User: What surface does this minibinder cover on holo-[acyl-carrier-protein] synthase from a Verrucomicrobiales bacterium?

Target: MIVGTGLDIIDVERVRAIHQRWGDRFLSRFLGDAEKAYFCAAADPAPGIAARFAAKEAVSKALGTGIGGRVGWHDIEIANEPSGRPNVTLQAGALEVLQELGGRQVLISLSHSQGQAAAMAVIEG

Starting binder: NPEPLTSPAQLIMIDAVLEISEKYDFDPDKLERLFIAFYYLRGKVDPDDAEGTKRAPERIVKEKQQ

A model of the two together, with the target as the first chain:
Amino acid sequence: MIVGTGLDIIDVERVRAIHQRWGDRFLSRFLGDAEKAYFCAAADPAPGIAARFAAKEAVSKALGTGIGGRVGWHDIEIANEPSGRPNVTLQAGALEVLQELGGRQVLISLSHSQGQAAAMAVIEG
Amino acid sequence: NPEPLTSPAQLIMIDAVLEISEKYDFDPDKLERLFIAFYYLRGKVDPDDAEGTKRAPERIVKEKQQ
């Protein structure tokens, strides 16, 4: 059963510009160390970074909170399985909200086209 | 609860937090919490109060510096 859904779309070039300006300081605002390490070898990390930003926004929308109040950027961790499939781990305020909703897991799908990155989140209960 | 910040607004806030924290040597985590607190308080500010936007942020900054 679906107990929440969220969608977010973001401009890759906007993310690229901020990342070029601030580097690791930008990434640290919304990514943990393990998440940042995923991008170390990428020739052009901006689309992937933008997709992760959109994914955390989409998850926060599926939770019904957005980012900033009960749910922070670092409450949501996105990692890749060995298969390459992304997965989501929630902690702190995000985990609490998930449990209040009767949610059991969060599923995400990421995509990008030229210039935009998108993410969809579904909460199963 | 007030409406969550949009993705473009979140990017603008992060860019501003980093710029201001670098320029004034301020802790970016504390600055971000201040901006978020101000965002949530603005819905409680009296629309007829021309100075309402100054009170909460200034007090938070002063208390933090102590």

Expert: Its first helix lies across a hydrophobic patch formed by the target's Ile10, Val15, Ile18, Phe26 and Phe53, bordered by Trp22, Trp73 and several arginines. Its second helix reaches target Arg29 and the loop around Gly68. All structures and binding effects here are computed predictions, not measurements.

User: Binder Arg55, in the third helix, has no lasting target contact. True or false: R55A would favor binding.

Expert: True, as predicted, and this variant becomes the parent sequence, the best so far, on which new mutations build. Ala55 makes no contact either. Binder Ser7 now touches target Ile10, but any link is indirect.

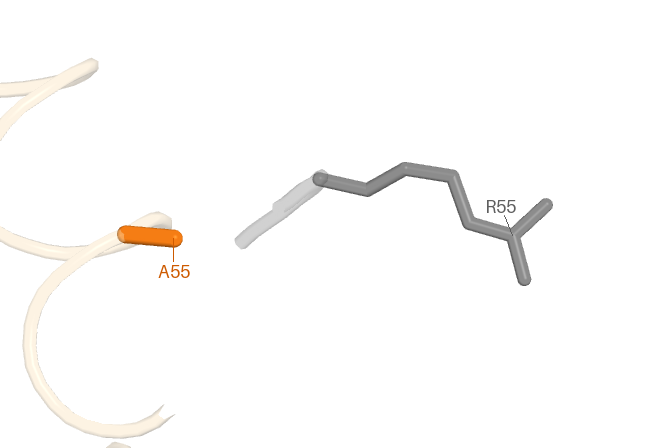
R55A, with no target residue close enough to draw; close-ups show old side chains gray, new ones orange and target residues blue. These views use one predicted model apiece and draw its polar contacts as dashes; the description keeps to bonds found in a majority of the models.

User: How does binding shift with L11P, E22D and P47E? Leu11 fills the target's hydrophobic patch, Glu22 pairs with target Arg25, and Pro47 grazes target Arg14.

Expert: Predicted binding falls sharply, and no reliable pose emerges. Proline may disrupt the first helix, though the mutations cannot be separated.

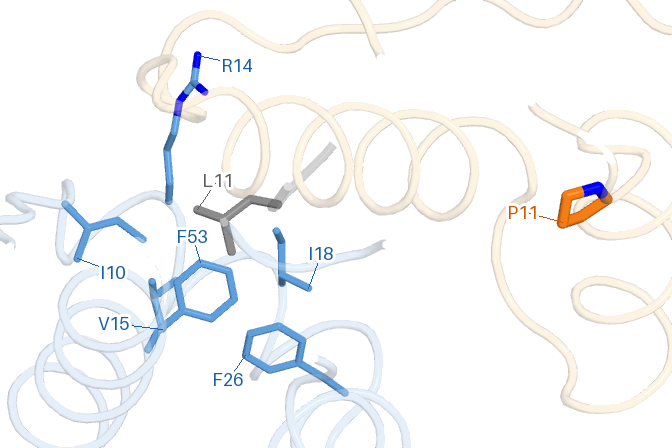
L11P overlaid on the parent pose, near target Ile10, Val15, Ile18, Phe26 and Phe53.

User: Do L11K, I14D and D29S reduce the hold? Leu11 and Ile14 share target Phe26 and Phe53, while Asp29 forms a salt bridge with target Arg29.

Expert: Yes, the modelled hold is greatly reduced, leaving the placement uncertain. Burying charges against aromatic rings is probably costly, and serine cannot form the salt bridge.

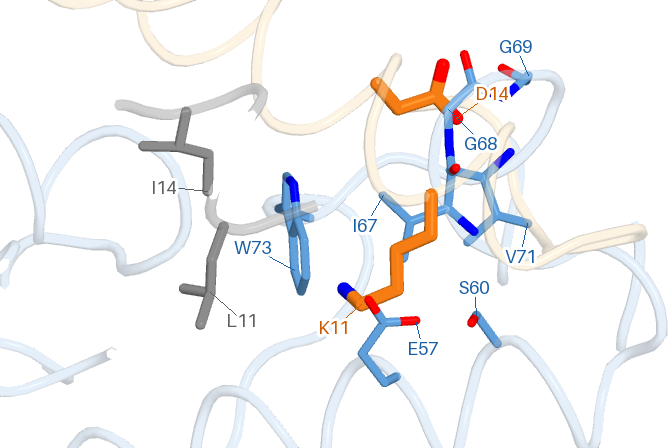
L11K and I14D overlaid on the parent pose, with target Glu57, Ile67 and Trp73.

User: Could L11Y, L18K and I36N cost some grip? Leu11 occupies the patch, Leu18 lies against target Trp22 and Phe26, and Ile36 rests on target Gly68.

Expert: Yes, the predicted grip loosens greatly, with no dependable pose. Tyrosine may crowd the patch, while the other mutations make greasy contacts polar.

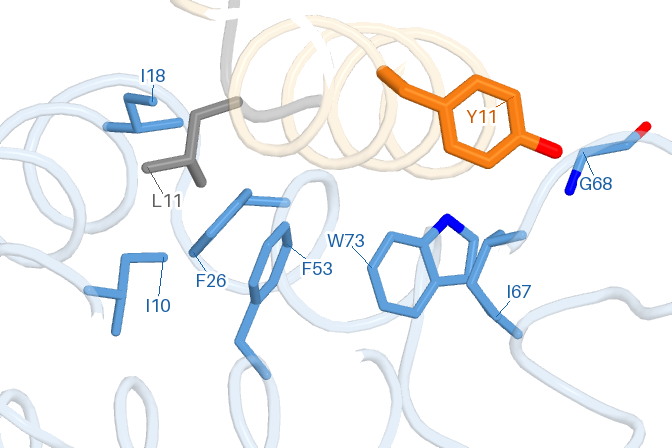
L11Y overlaid on the parent pose, near target Ile10, Ile18, Phe26 and Phe53.

User: Binder Val61 sits in the third helix, off the interface. Would V61A hold the target more firmly?

Expert: No, less firmly in the prediction. Ala61 also makes no contact, but binder Tyr40 loses its hydrogen bond to the backbone of target Gly69. Altered packing within the binder is a possible cause.

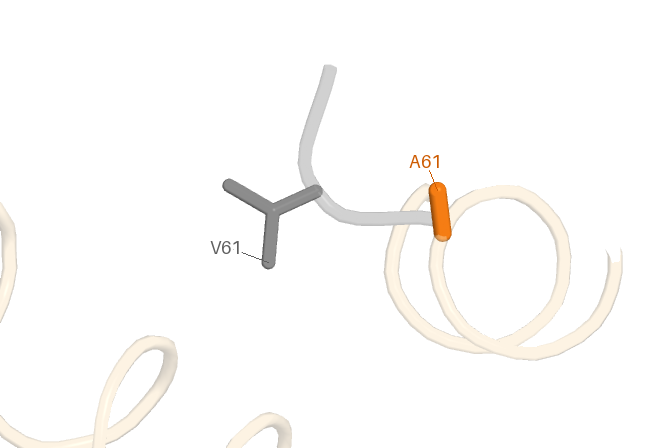
V61A, with no target residue close enough to draw.

User: Binder Ile14 and Leu18 both touch target Phe26 and Arg29, and Glu32 pairs with that arginine. True or false: I14V, L18R and E32K would favor binding.

Expert: False; they are predicted to disfavor it strongly, and no convincing pose remains. Two new positive charges near the target's arginines could be repelled, and valine offers less packing surface.

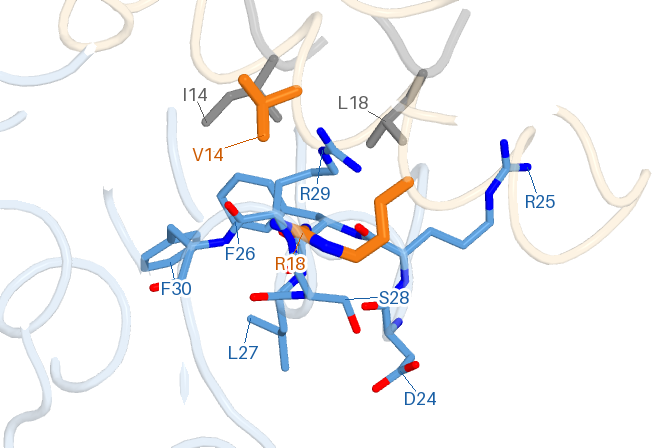
L18R and I14V overlaid on the parent pose, near target Arg25, Phe26 and Arg29.

User: What shift comes with L5A, P28K and Y40K? Leu5 brushes target Glu57, Pro28's backbone hydrogen-bonds to target Arg29, and Tyr40 covers target Gly68 and Gly69.

Expert: A large downward one is predicted, without a trustworthy pose. Lysine may cover the glycine loop poorly or be unwelcome beside target Arg29.

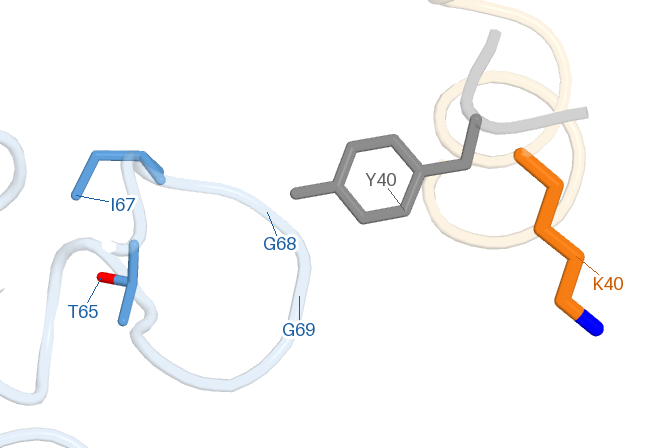
Y40K overlaid on the parent pose, beside target Thr65, Ile67, Gly68 and Gly69.

User: Binder Asp29 forms a salt bridge with target Arg29. Does D29N alone reduce the hold?

Expert: Yes, the computed hold is reduced. Asn29 still hydrogen-bonds to the arginine, but the salt bridge is gone. Since the two side chains are similar in size, the charge itself seems to matter.

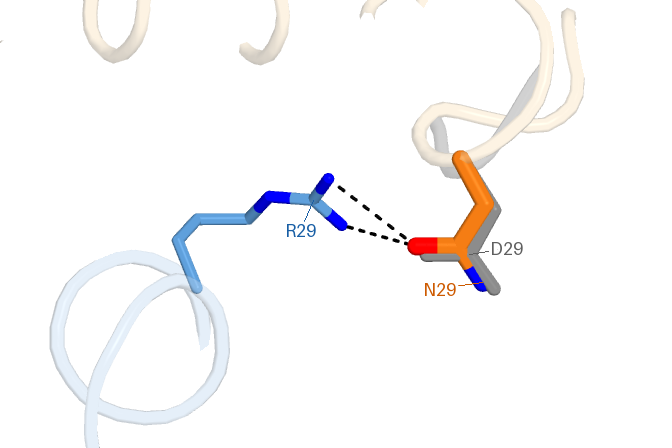
D29N beside target Arg29.

User: Binder Ser7 hydrogen-bonds to target Asp8 and touches target Ile10. Could S7F cost some grip?

Expert: Yes, the modelled grip loosens. Phe7 only skims target Asp8, Ile9 and Glu57. The ring apparently sacrifices a hydrogen bond without finding useful packing in this acidic corner.

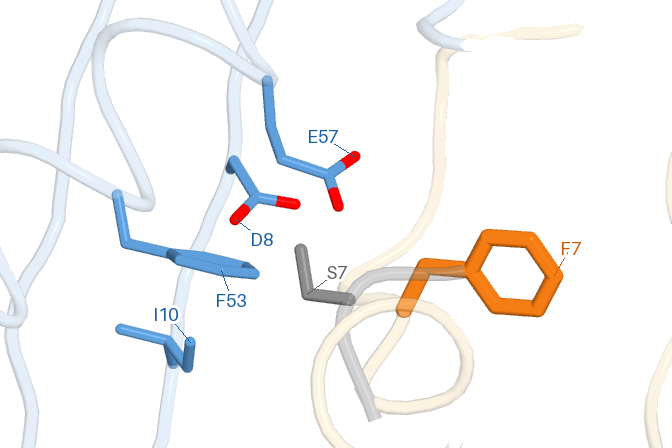
S7F among target Asp8, Ile10, Phe53 and Glu57.

User: Would T6I, I36V and Y40L give a firmer hold? Thr6 grazes target Glu57, while Ile36 and Tyr40 lie on the target's glycine loop.

Expert: No, a far weaker one is expected, and the pose is uncertain. Smaller side chains may leave the loop poorly covered, though T6I could also contribute.

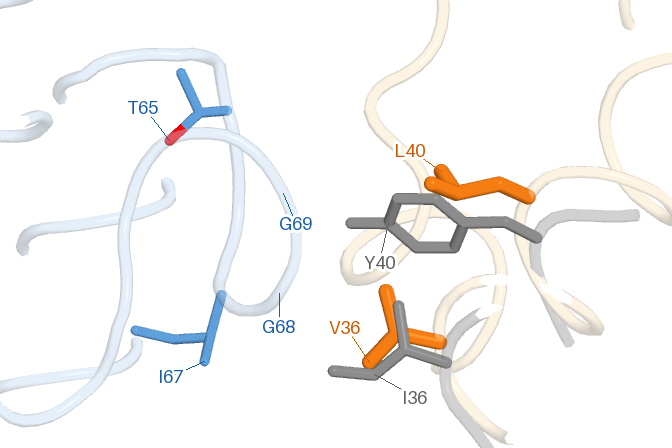
Y40L and I36V beside target Thr65, Ile67, Gly68 and Gly69.

User: Binder Gln10 touches target Phe53 and Trp73 and hydrogen-bonds to the backbone of target Ile67. Glu19 and Glu22 pair with target Arg21 and Arg25. True or false: Q10E, E19M and E22D would favor binding.

Expert: False; predicted binding drops steeply, with no settled pose. Glu10 could be repelled by target Glu57, methionine forfeits a salt bridge, and aspartate shortens the reach toward target Arg25.

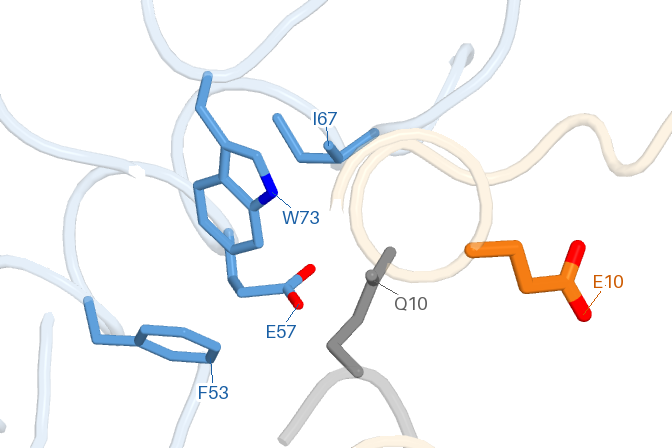
Q10E overlaid on the parent pose, near target Phe53, Glu57, Ile67 and Trp73.

User: How does binding shift with Q10N, P47V and P57V? Gln10 has those same contacts, Pro47 grazes target Arg14, and Pro57 has no steady partner.

Expert: Predicted binding rises sharply, and this becomes the parent sequence. Asn10 keeps the aromatic contacts and now hydrogen-bonds to target Glu57. Binder Asp15 gains contact with target Ile18, while Tyr40 loses its hydrogen bond, so that bond seems dispensable. Neither valine contacts the target steadily. The shorter amide may fit better, but removing proline from the third helix could also help.

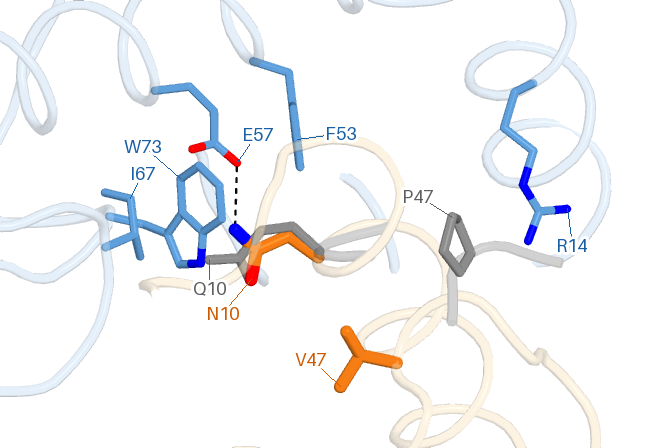
Q10N and P47V, with target Arg14, Phe53, Glu57, Ile67 and Trp73.

User: Binder Pro8, Phe35 and Gly52 have no lasting target contacts. Do P8L, F35Y and G52S reduce the hold?

Expert: No, the predicted hold becomes firmer, and all three join the parent sequence. Leu8 rests against target Arg14, Tyr35 and Ser52 stay off the interface, and Ser7 loses contact with target Ile10. Packing along the arginine's hydrocarbon stem may help, but no mutation is isolated.

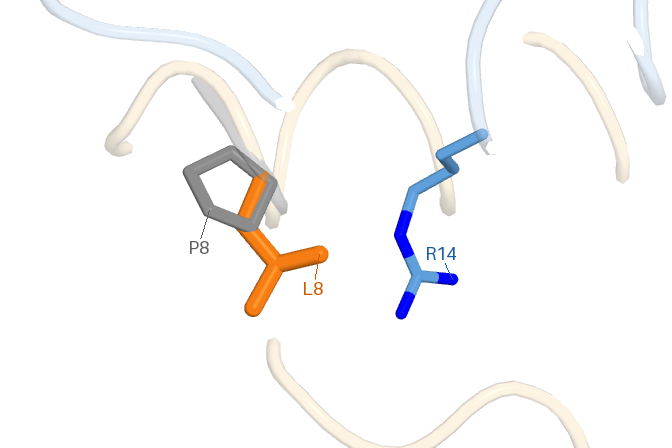
P8L beside target Arg14.

User: Could L8K, D25G and K30E cost some grip? Leu8 touches target Arg14, and the other two have no steady partner.

Expert: No, the computed grip stays about the same, so the parent sequence stands. Lys8 still lies against that arginine despite their like charges, perhaps because its long chain packs much as leucine does. Gly25 and Glu30 add no contacts.

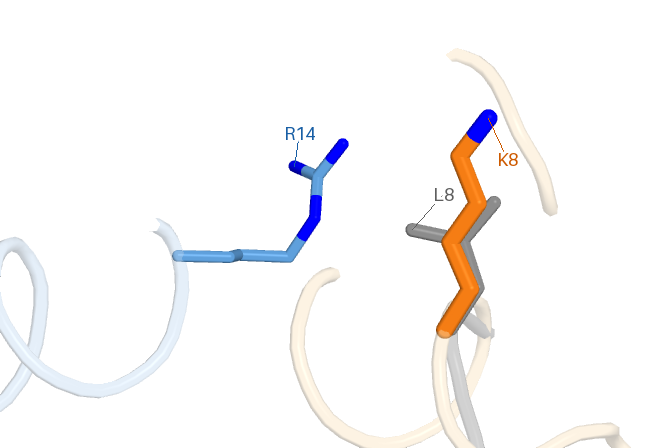
L8K beside target Arg14.

User: Would P4E, I12F and E32Q hold more firmly? Pro4 rests on target Gly66, Ile12 brushes target Arg14, and Glu32 pairs with target Arg29 and hydrogen-bonds to target Trp73.

Expert: No, less firmly in the model. Glu4 leaves the glycine, Phe12 still only brushes the arginine, and Gln32 retains just a hydrogen bond to target Arg29. Binder Met13 and Ile14 gain contact with target Trp73, and Ser7 trades target Glu57 for Ile10. The lost salt bridge may matter, as with D29N.

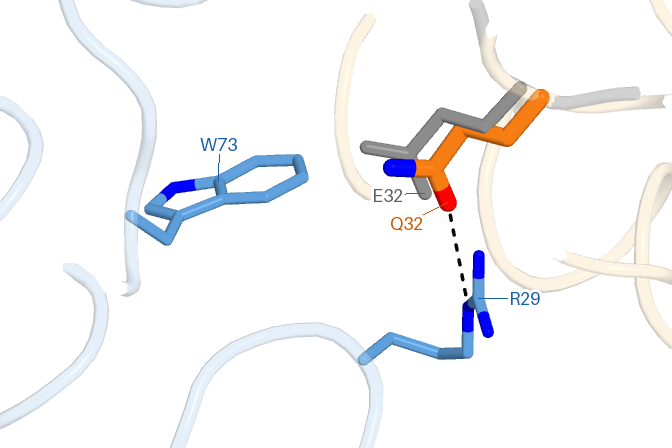
E32Q near target Arg29 and Trp73.

User: Binder Pro4 touches target Gly66, Ser7 hydrogen-bonds to target Asp8, and Leu11 fills the patch. True or false: P4I, S7N and L11I would favor binding.

Expert: False; they are predicted to disfavor it strongly. Ile4 only grazes target Ile9. Asn7 keeps its bond to target Asp8 and adds one to the Ile9 backbone, but Ile11 loses target Ile10 and Val15. Isoleucine's earlier branching may fill the patch less well, though the blame could be shared.

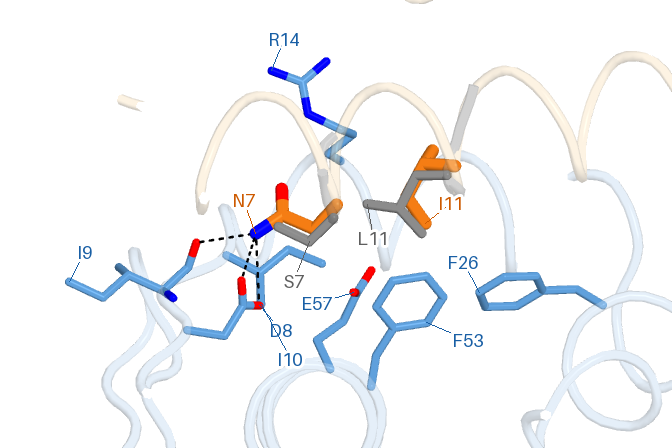
L11I and S7N among target Asp8, Ile9, Ile10, Arg14, Phe26, Phe53 and Glu57.

User: Which design is best overall, and what does this target want?

Expert: The best carries P8L, Q10N, F35Y, P47V, G52S, R55A and P57V. It is predicted to bind far better than the start, with a confidently modelled interface.

Final binder: NPEPLTSLANLIMIDAVLEISEKYDFDPDKLERLYIAFYYLRGKVDVDDAESTKAAVERIVKEKQQ

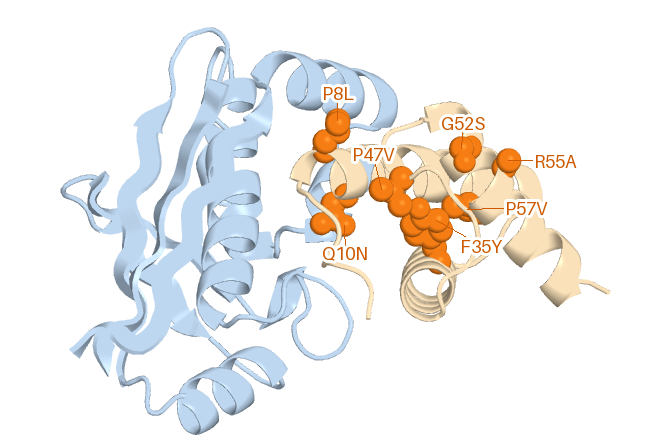
The final complex, with the target pale blue, the binder pale orange and changed side chains as orange spheres.

The predictions favor a hydrophobic stripe of binder Leu11, Ile14 and Leu18 over the target's patch. Beside it, they favor a small hydrogen-bonding Ser7 facing target Asp8 and a neutral Asn10 facing target Glu57. Around the rim they favor acids: binder Asp15 and Glu19 for target Arg21, Glu22 for target Arg25, and Asp29 and Glu32 for target Arg29. Binder Pro4 and Ile36 cover the glycine loop, and position 8 accepts leucine or lysine.

They disfavor neutralizing binder Asp29, putting a bulky ring at position 7 and trimming Val61. Variants that alter the stripe or replace Tyr40 also fare badly, although that evidence comes only from combined mutations.